# Reading a minibinder interface on a Bacillales protein

The binder covers a largely hydrophobic stretch of target helix and an adjoining loop that mixes valines with polar side chains. The target is a PiggyBac transposable element-derived protein domain-containing protein from Bacillales, possibly one domain of it. All structures and binding changes here are predictions, not measurements.

Target: MNTIPQSIIQSKYLMGTLNLFLKHHKLRRYCSNQYIDVVNETINVSALKRISRPWSKSEKFMLALALHLYNESNKVNLSDMDCLDDVNKRLAFEAIHLRFQ

Starting two-helix binder: SMLAVIAEYKAFLREQRRATKRQIREALRANPSEEGEREAREALRVVDISHNIRMIKLSDIAVQLQ

Predicted complex (target, then binder):
Amino acid sequence: MNTIPQSIIQSKYLMGTLNLFLKHHKLRRYCSNQYIDVVNETINVSALKRISRPWSKSEKFMLALALHLYNESNKVNLSDMDCLDDVNKRLAFEAIHLRFQ
Amino acid sequence: SMLAVIAEYKAFLREQRRATKRQIREALRANPSEEGEREAREALRVVDISHNIRMIKLSDIAVQLQ
């Protein structure tokens, strides 16, 4: 049973991360329950990091951002946004805006 | 908006449910048997139960965000 304001905050964070997963060309391959478990509100971070080892710097940044927006212990270097094209830069700003507005 | 994200994820889950059920039915047609039919029926039931639980969770989140 969910009666605590903190649990709705976690749900909001997860929805912000899902926005990136649903819209990003690589992340949208990993929206299934084995990577994002909406019922338990968990993300399989270790599997995603393993799968992302050969990804480009841009793709790795977008994953890191998505994970950071949900779990602040995952660090992000904002200067890496310089490697993003216009589409991904817009997605990154949308996700940040959604999370903090 | 977050409500739009929820709606989009529900649509993704609906398509995933259809694809999974299709795969189960195709596997049964490729190798029909009484045991296979029983296993397919149980797998289809599990898919629907899991889907409904996820849909209820997402709907609850949507209500709380209103």
């Amino acid at each position: 049973m969910n009666t605590i304001p903190q649990s709705i905050i976690q749900s909001k964070y997860l929805m912000g991360t899902l926005n990136l997963f649903l819209k990003h060309h690589k992340l949208r391959r990993y929206c299934s329950n084995q990577y994002i478990d909406v019922v338990n509100e968990t993300i399989n971070v270790s599997a995603l990091k393993r799968i992302s080892r050969p990804w480009s710097k841009s793709e790795k940044f977008m994953l890191a951002l998505a994970l950071h927006l949900y779990n602040e212990s995952n660090k992000v270097n904002l200067s890496d946004m310089d490697c993003l094209d216009d589409v991904n830069k817009r997605l990154a700003f949308e996700a940040i805006h959604l999370r903090f507005q | 908006s977050m409500l739009a994200v929820i709606a989009e994820y529900k649509a993704f889950l609906r398509e995933q449910r259809r694809a999974t059920k299709r795969q189960i039915r195709e596997a049964l047609r490729a190798n029909p048997s009484e045991e296979g039919e029983r296993e397919a029926r149980e797998a289809l039931r599990v898919v629907d139960i899991s889907h409904n639980i996820r849909m209820i969770k997402l709907s609850d989140i949507a209500v709380q965000l209103q």

Each mutant is built on, and compared with, the working design, the best so far. Substituted residues belong to the binder, and the residues they touch belong to the target.

## 1. Positions 2, 8 and 12

In the first helix, Met2 packs against target Lys12, Met15 and Leu98, Glu8 against Leu22, and Phe12 against Cys31 and Ser32. What do p.Met2Lys, p.Glu8Leu and p.Phe12Leu do together?

Predicted affinity decreases sharply. No reliable binding arrangement emerges, and the three effects cannot be separated.

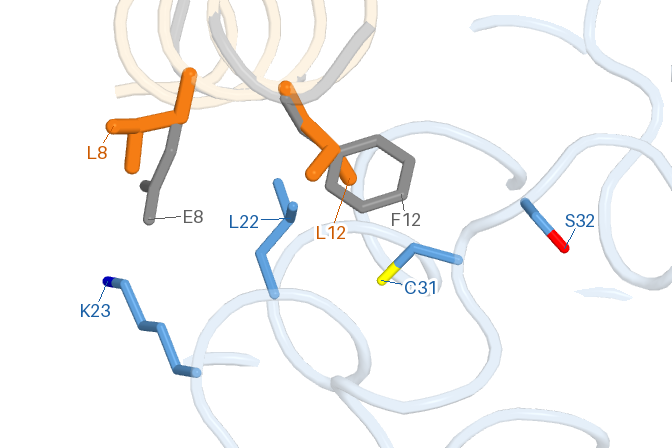
Substitutions p.Phe12Leu and p.Glu8Leu on the earlier pose near Leu22 and Cys31, with old side chains gray, new ones orange and target residues blue. In every panel, a dashed line is a polar contact in that particular model; the text counts only contacts that most of the models share.

## 2. Positions 8, 54 and 61

Glu8 lies against target Leu22. In the second helix, Arg54 hydrogen-bonds to Asn33 and touches Val38, while Ile61 meets Ser11 and Met15. How do p.Glu8Gly, p.Arg54Gln and p.Ile61Met fare?

The calculation favors this mutant, which becomes the working design. Gly8 and Gln54 only graze the target, and Met61 keeps Ser11. Binder Val5 gains Leu98 as Met2 loses it, and Leu65 gains Met15, so the helices may settle better.

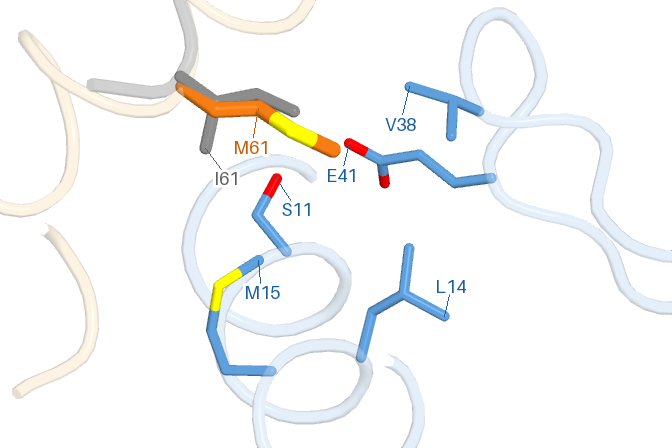
Substitution p.Ile61Met near target Ser11, Met15 and Glu41.

## 3. Positions 12, 57 and 64

Phe12 now touches target Leu22 and Cys31, Lys57 packs against Val39 and salt-bridges to Glu41, and Gln64 brushes Ser11. What follows from p.Phe12Leu, p.Lys57Met and p.Gln64Tyr?

The mutant is far less likely to bind, by the model, and its placement is uncertain. Methionine cannot form the salt bridge, one possible cause among three changes.

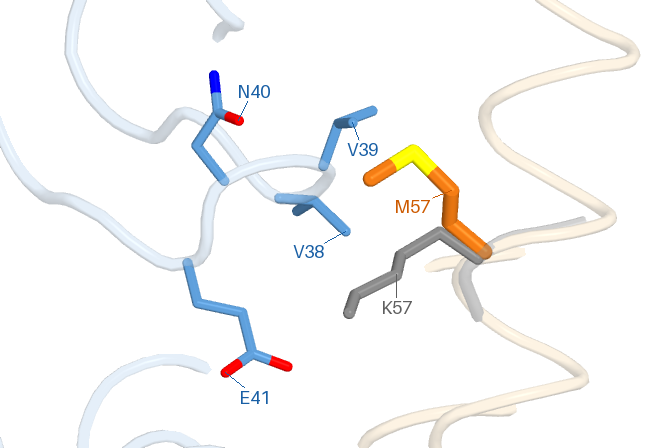
Substitution p.Lys57Met on the earlier pose, near target Val39 and Glu41.

## 4. Position 16

Gln16, in the first helix, only skims target Cys31 and Ser32. What does p.Gln16Asp do?

It is computed to be favorable and is carried forward. Asp16 merely grazes Ser32, so contacts do not explain the gain.

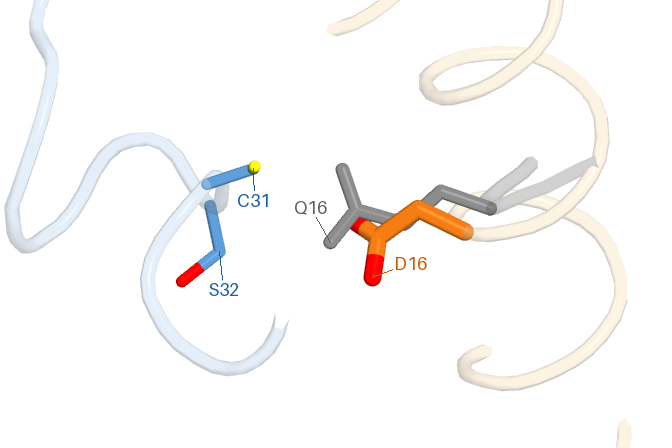
Substitution p.Gln16Asp beside target Cys31 and Ser32.

## 5. Positions 2, 50 and 53

Met2 rests on target Lys12 and Met15, while in the second helix Ser50 brushes Asn33 and Ile53 packs against Val39. How do p.Met2Asn, p.Ser50Leu and p.Ile53Lys compare?

Predicted affinity increases, and all three enter the working design. Asn2 keeps Met15 and hydrogen-bonds to Gln101, Leu50 packs against Asn33, and Lys53 scarcely reaches Val39. The new contacts may outweigh those lost, though no substitution is isolated.

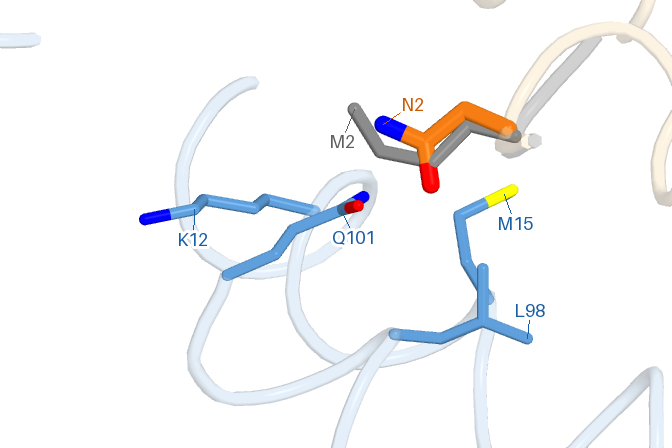
Substitution p.Met2Asn among target Lys12, Met15, Leu98 and Gln101.

## 6. Position 57

Lys57 lies against target Val39 and pairs with Glu41. What happens with p.Lys57His?

The calculation strongly disfavors it. The binder shifts to another pose, with His57 against target Lys12. Shorter and mostly uncharged, histidine probably cannot sustain the pairing with Glu41.

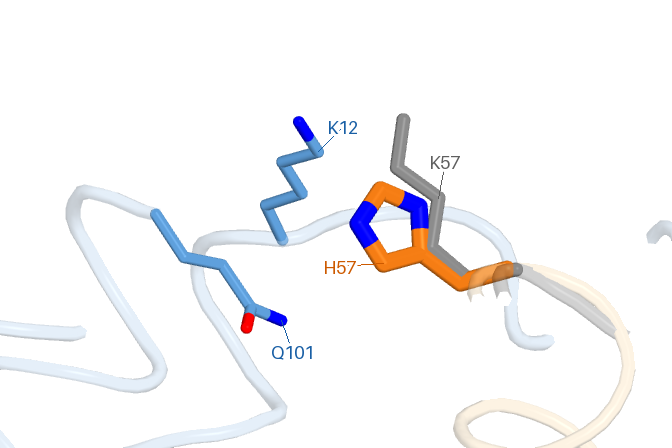
Substitution p.Lys57His near target Lys12 and Gln101, with the old binder laid onto the new pose.

## 7. Position 12

Phe12 covers target Cys31 and Ser32. How does p.Phe12Gln fare?

This mutant is less likely to bind, by the model. Gln12 still reaches Cys31 and also meets Leu22, but a polar amide probably suits these hydrophobic neighbors less than an aromatic ring.

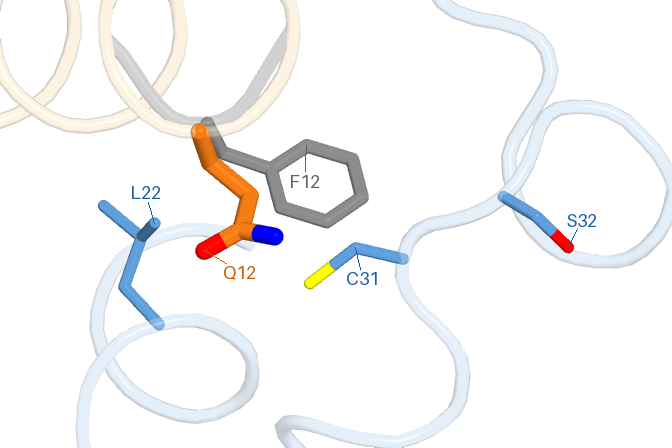
Substitution p.Phe12Gln near target Leu22, Cys31 and Ser32.

## 8. Positions 2, 5 and 64

Asn2 touches target Met15 and bonds to Gln101, Val5 nestles among Met15, Leu18, Asn19 and Leu98, and Gln64 meets Ile8. What comes of p.Asn2Met, p.Val5Arg and p.Gln64Met?

The set is computed to be highly unfavorable, with no dependable pose. Crowding a long, charged arginine into valine's mostly hydrophobic site is a plausible, unproven cause.

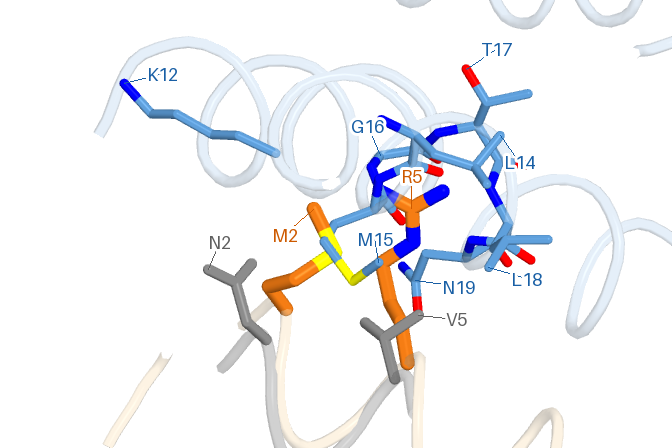
Substitutions p.Val5Arg and p.Asn2Met on the earlier pose, near target Met15, Leu18 and Asn19.

## 9. Positions 1, 8 and 64

Ser1, at the binder's tip, grazes target Leu98, Gly8 grazes Leu22, and Gln64 packs against Ile8. What do p.Ser1Asp, p.Gly8Thr and p.Gln64Ser bring?

Predicted affinity decreases steeply. In a changed pose, Thr8 meets Val38, Ser64 hydrogen-bonds to Lys23, and Asp1 has no lasting partner. These contacts do not reveal the cause.

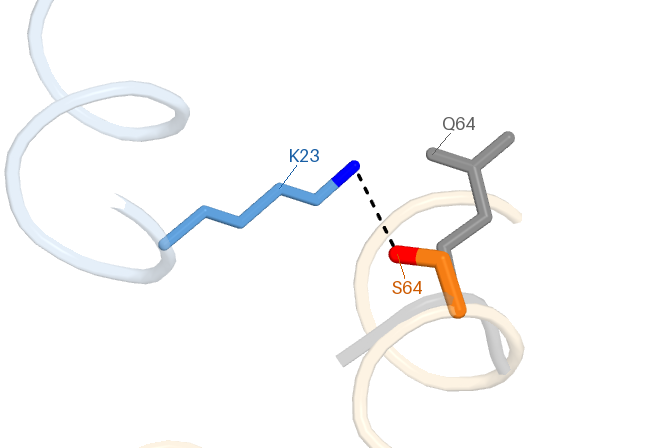
Substitution p.Gln64Ser near target Lys23, with the old binder laid onto the new pose.

## 10. Position 57

Lys57 spans target Val39 and Glu41. How does p.Lys57Gln compare?

By the model, binding becomes much less likely. The binder relocates, and Gln57 touches target Ile8 and hydrogen-bonds to Ser11. Like histidine, glutamine lacks lysine's reach and firm charge, suggesting that the salt bridge helps fix the pose.

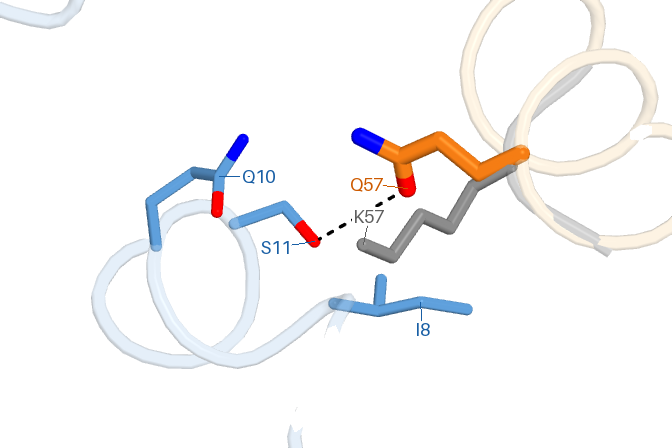
Substitution p.Lys57Gln near target Ile8 and Ser11, with the old binder laid onto the new pose.

## 11. Positions 9, 51 and 57

Tyr9, in the first helix, packs against target Leu18, Leu22 and Val38 and hydrogen-bonds to the Cys31 backbone. His51 has no steady partner, and Lys57 pairs with Glu41. What about p.Tyr9Leu, p.His51Tyr and p.Lys57Leu?

They are heavily disfavored by the calculation, which finds no convincing pose. Losing the ring at 9, the charge at 57, or both could be responsible.

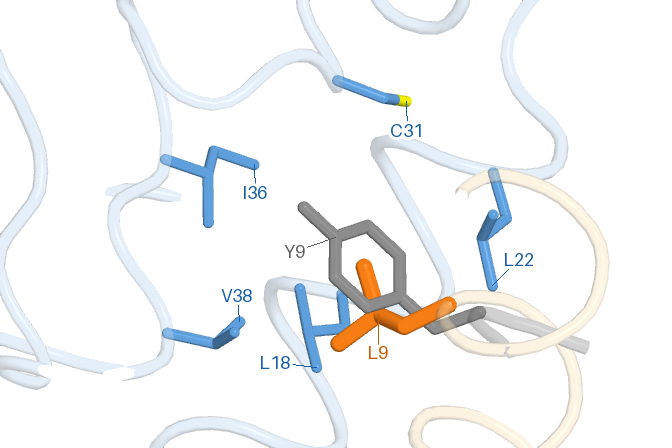
Substitution p.Tyr9Leu on the earlier pose, near target Leu18, Leu22, Cys31 and Val38.

## 12. Positions 53, 54 and 57

Along the target loop, Lys53 brushes Val39, Gln54 rests on Val38, and Lys57 pairs with Glu41. What results from p.Lys53Leu, p.Gln54Ser and p.Lys57Leu?

A large decrease in predicted affinity follows, with no settled placement. This fits a need for Lys57, although its neighbors may contribute.

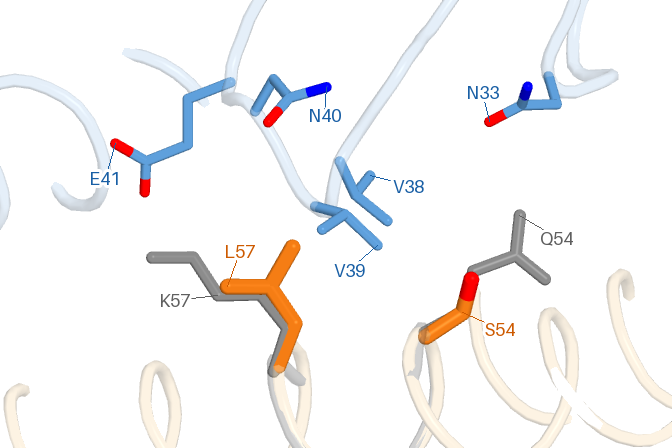
Substitutions p.Lys57Leu and p.Gln54Ser on the earlier pose, near target Val38, Val39 and Glu41.

## 13. Positions 2, 8 and 9

Asn2 bonds to target Gln101, Gly8 skims Leu22, and Tyr9 joins hydrophobic packing to its bond with Cys31. How do p.Asn2Arg, p.Gly8Asp and p.Tyr9Phe fare?

Predicted affinity is essentially unchanged, so the working design stays. Phe9 loses the hydrogen bond but keeps the packing, and Asp8 still only skims Leu22. Arg2 bonds to the backbones of Leu98 and Gln101 but nears the like-charged Lys12, while binder Gln54 gains a bond to Asn33. Gains and losses may cancel.

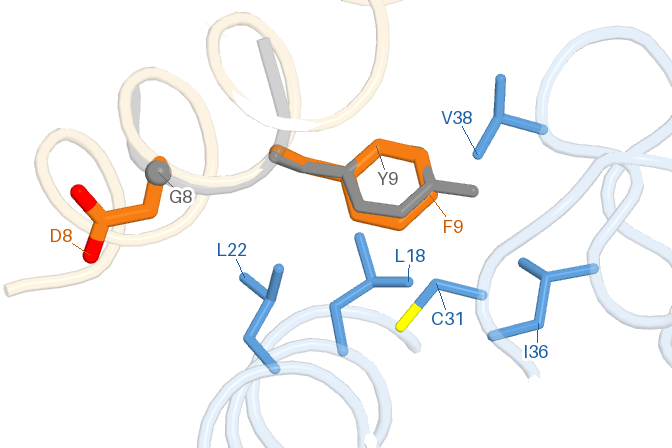
Substitutions p.Tyr9Phe and p.Gly8Asp near target Leu18, Leu22, Cys31 and Val38.

## 14. Positions 2, 9 and 61

Asn2 meets target Met15 and Gln101, Tyr9 sits among Leu18, Leu22 and Val38, and Met61 now lies against Glu41. What do p.Asn2Phe, p.Tyr9Ile and p.Met61Tyr produce?

The combination is computed to be very unfavorable, and the pose is unresolved. Position 9 again loses its ring, but bulky rings at 2 and 61 could also interfere.

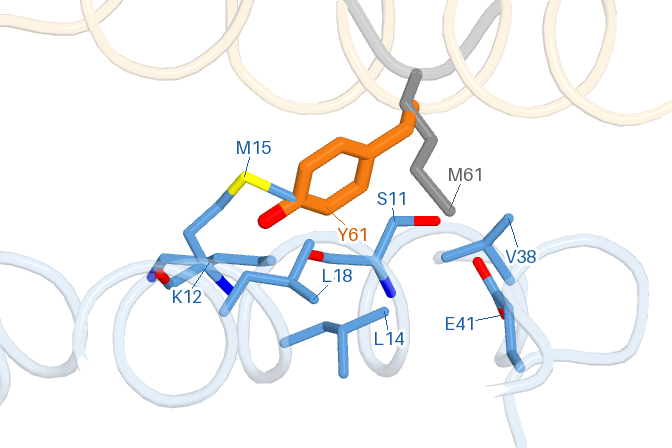
Substitution p.Met61Tyr on the earlier pose, near target Ser11, Met15 and Glu41.

## 15. Positions 5, 54 and 65

Val5 packs around target Met15 and Leu18, Gln54 against Val38, and the final residue, Leu65 aside from one trailing glutamine, against Ser11, Lys12 and Met15. What follows p.Val5Ala, p.Gln54Met and p.Leu65Trp?

The calculation disfavors them by a wide margin. The binder repositions: Ala5 loses steady contact, Met54 moves to target Ile8, Ser11, Lys12 and Met15, and Trp65 meets target Asn2. Any of the three might drive the shift.

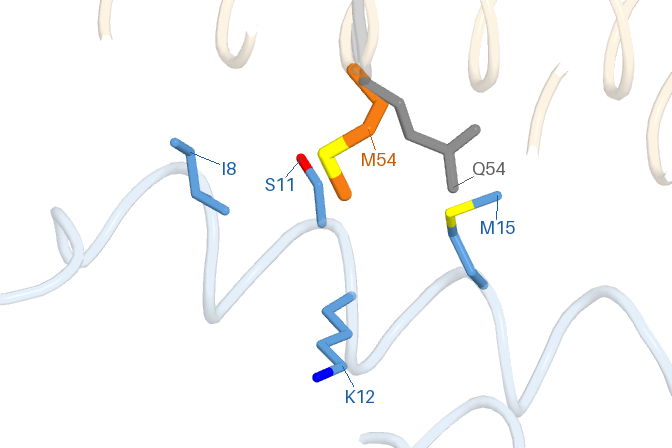
Substitution p.Gln54Met near target Ile8, Ser11, Lys12 and Met15, with the old binder laid onto the new pose.

## 16. Position 54

Gln54 rests on target Val38. What does p.Gln54Met do alone?

The mutant is far less likely to bind, by the model, and lacks a trustworthy pose. Arginine and glutamine both permit a defined pose, so a polar tip may suit this spot near target Asn33.

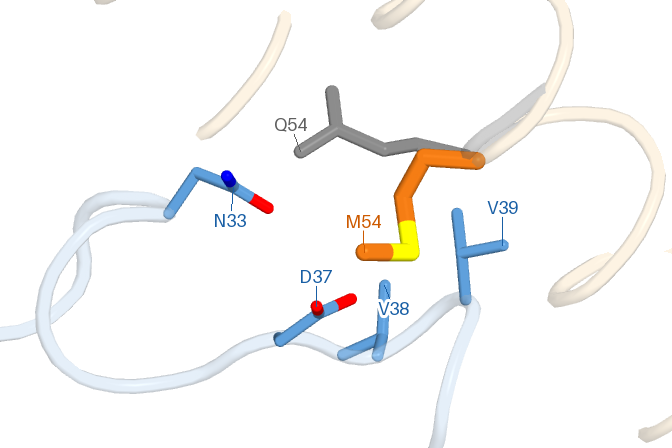
Substitution p.Gln54Met on the earlier pose, near target Asn33 and Val38.

## The resulting design

The overall best is mutant 5, which also carries the substitutions of mutants 2 and 4. Its predicted affinity is far above the start's, and its interface is modelled with confidence.

Final binder: SNLAVIAGYKAFLREDRRATKRQIREALRANPSEEGEREAREALRVVDILHNKQMIKLSDMAVQLQ

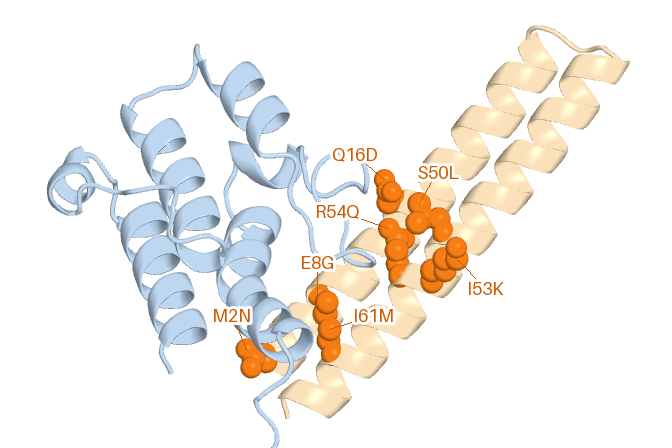
The final complex, with the target pale blue, the binder pale orange and side chains that differ from the start as orange spheres.

The predictions favor a hydrophobic first-helix face: compact Val5 and Ile6 against target Met15, an aromatic ring at 9 among Leu18, Leu22 and Val38, and Phe12 over Cys31. On the second helix, they favor Lys57 paired with target Glu41, a long polar residue at 54 beside Val38, and Leu65 against Met15. The support for positions 5, 9 and 65 comes from combined substitutions, and for 6 from contacts alone. Positions 2 and 8 appear more tolerant, and Asp16 helps for unclear reasons.

By these predictions, avoid removing the positive charge at 57, placing methionine at 54, or trading the ring at 12 for a polar amide.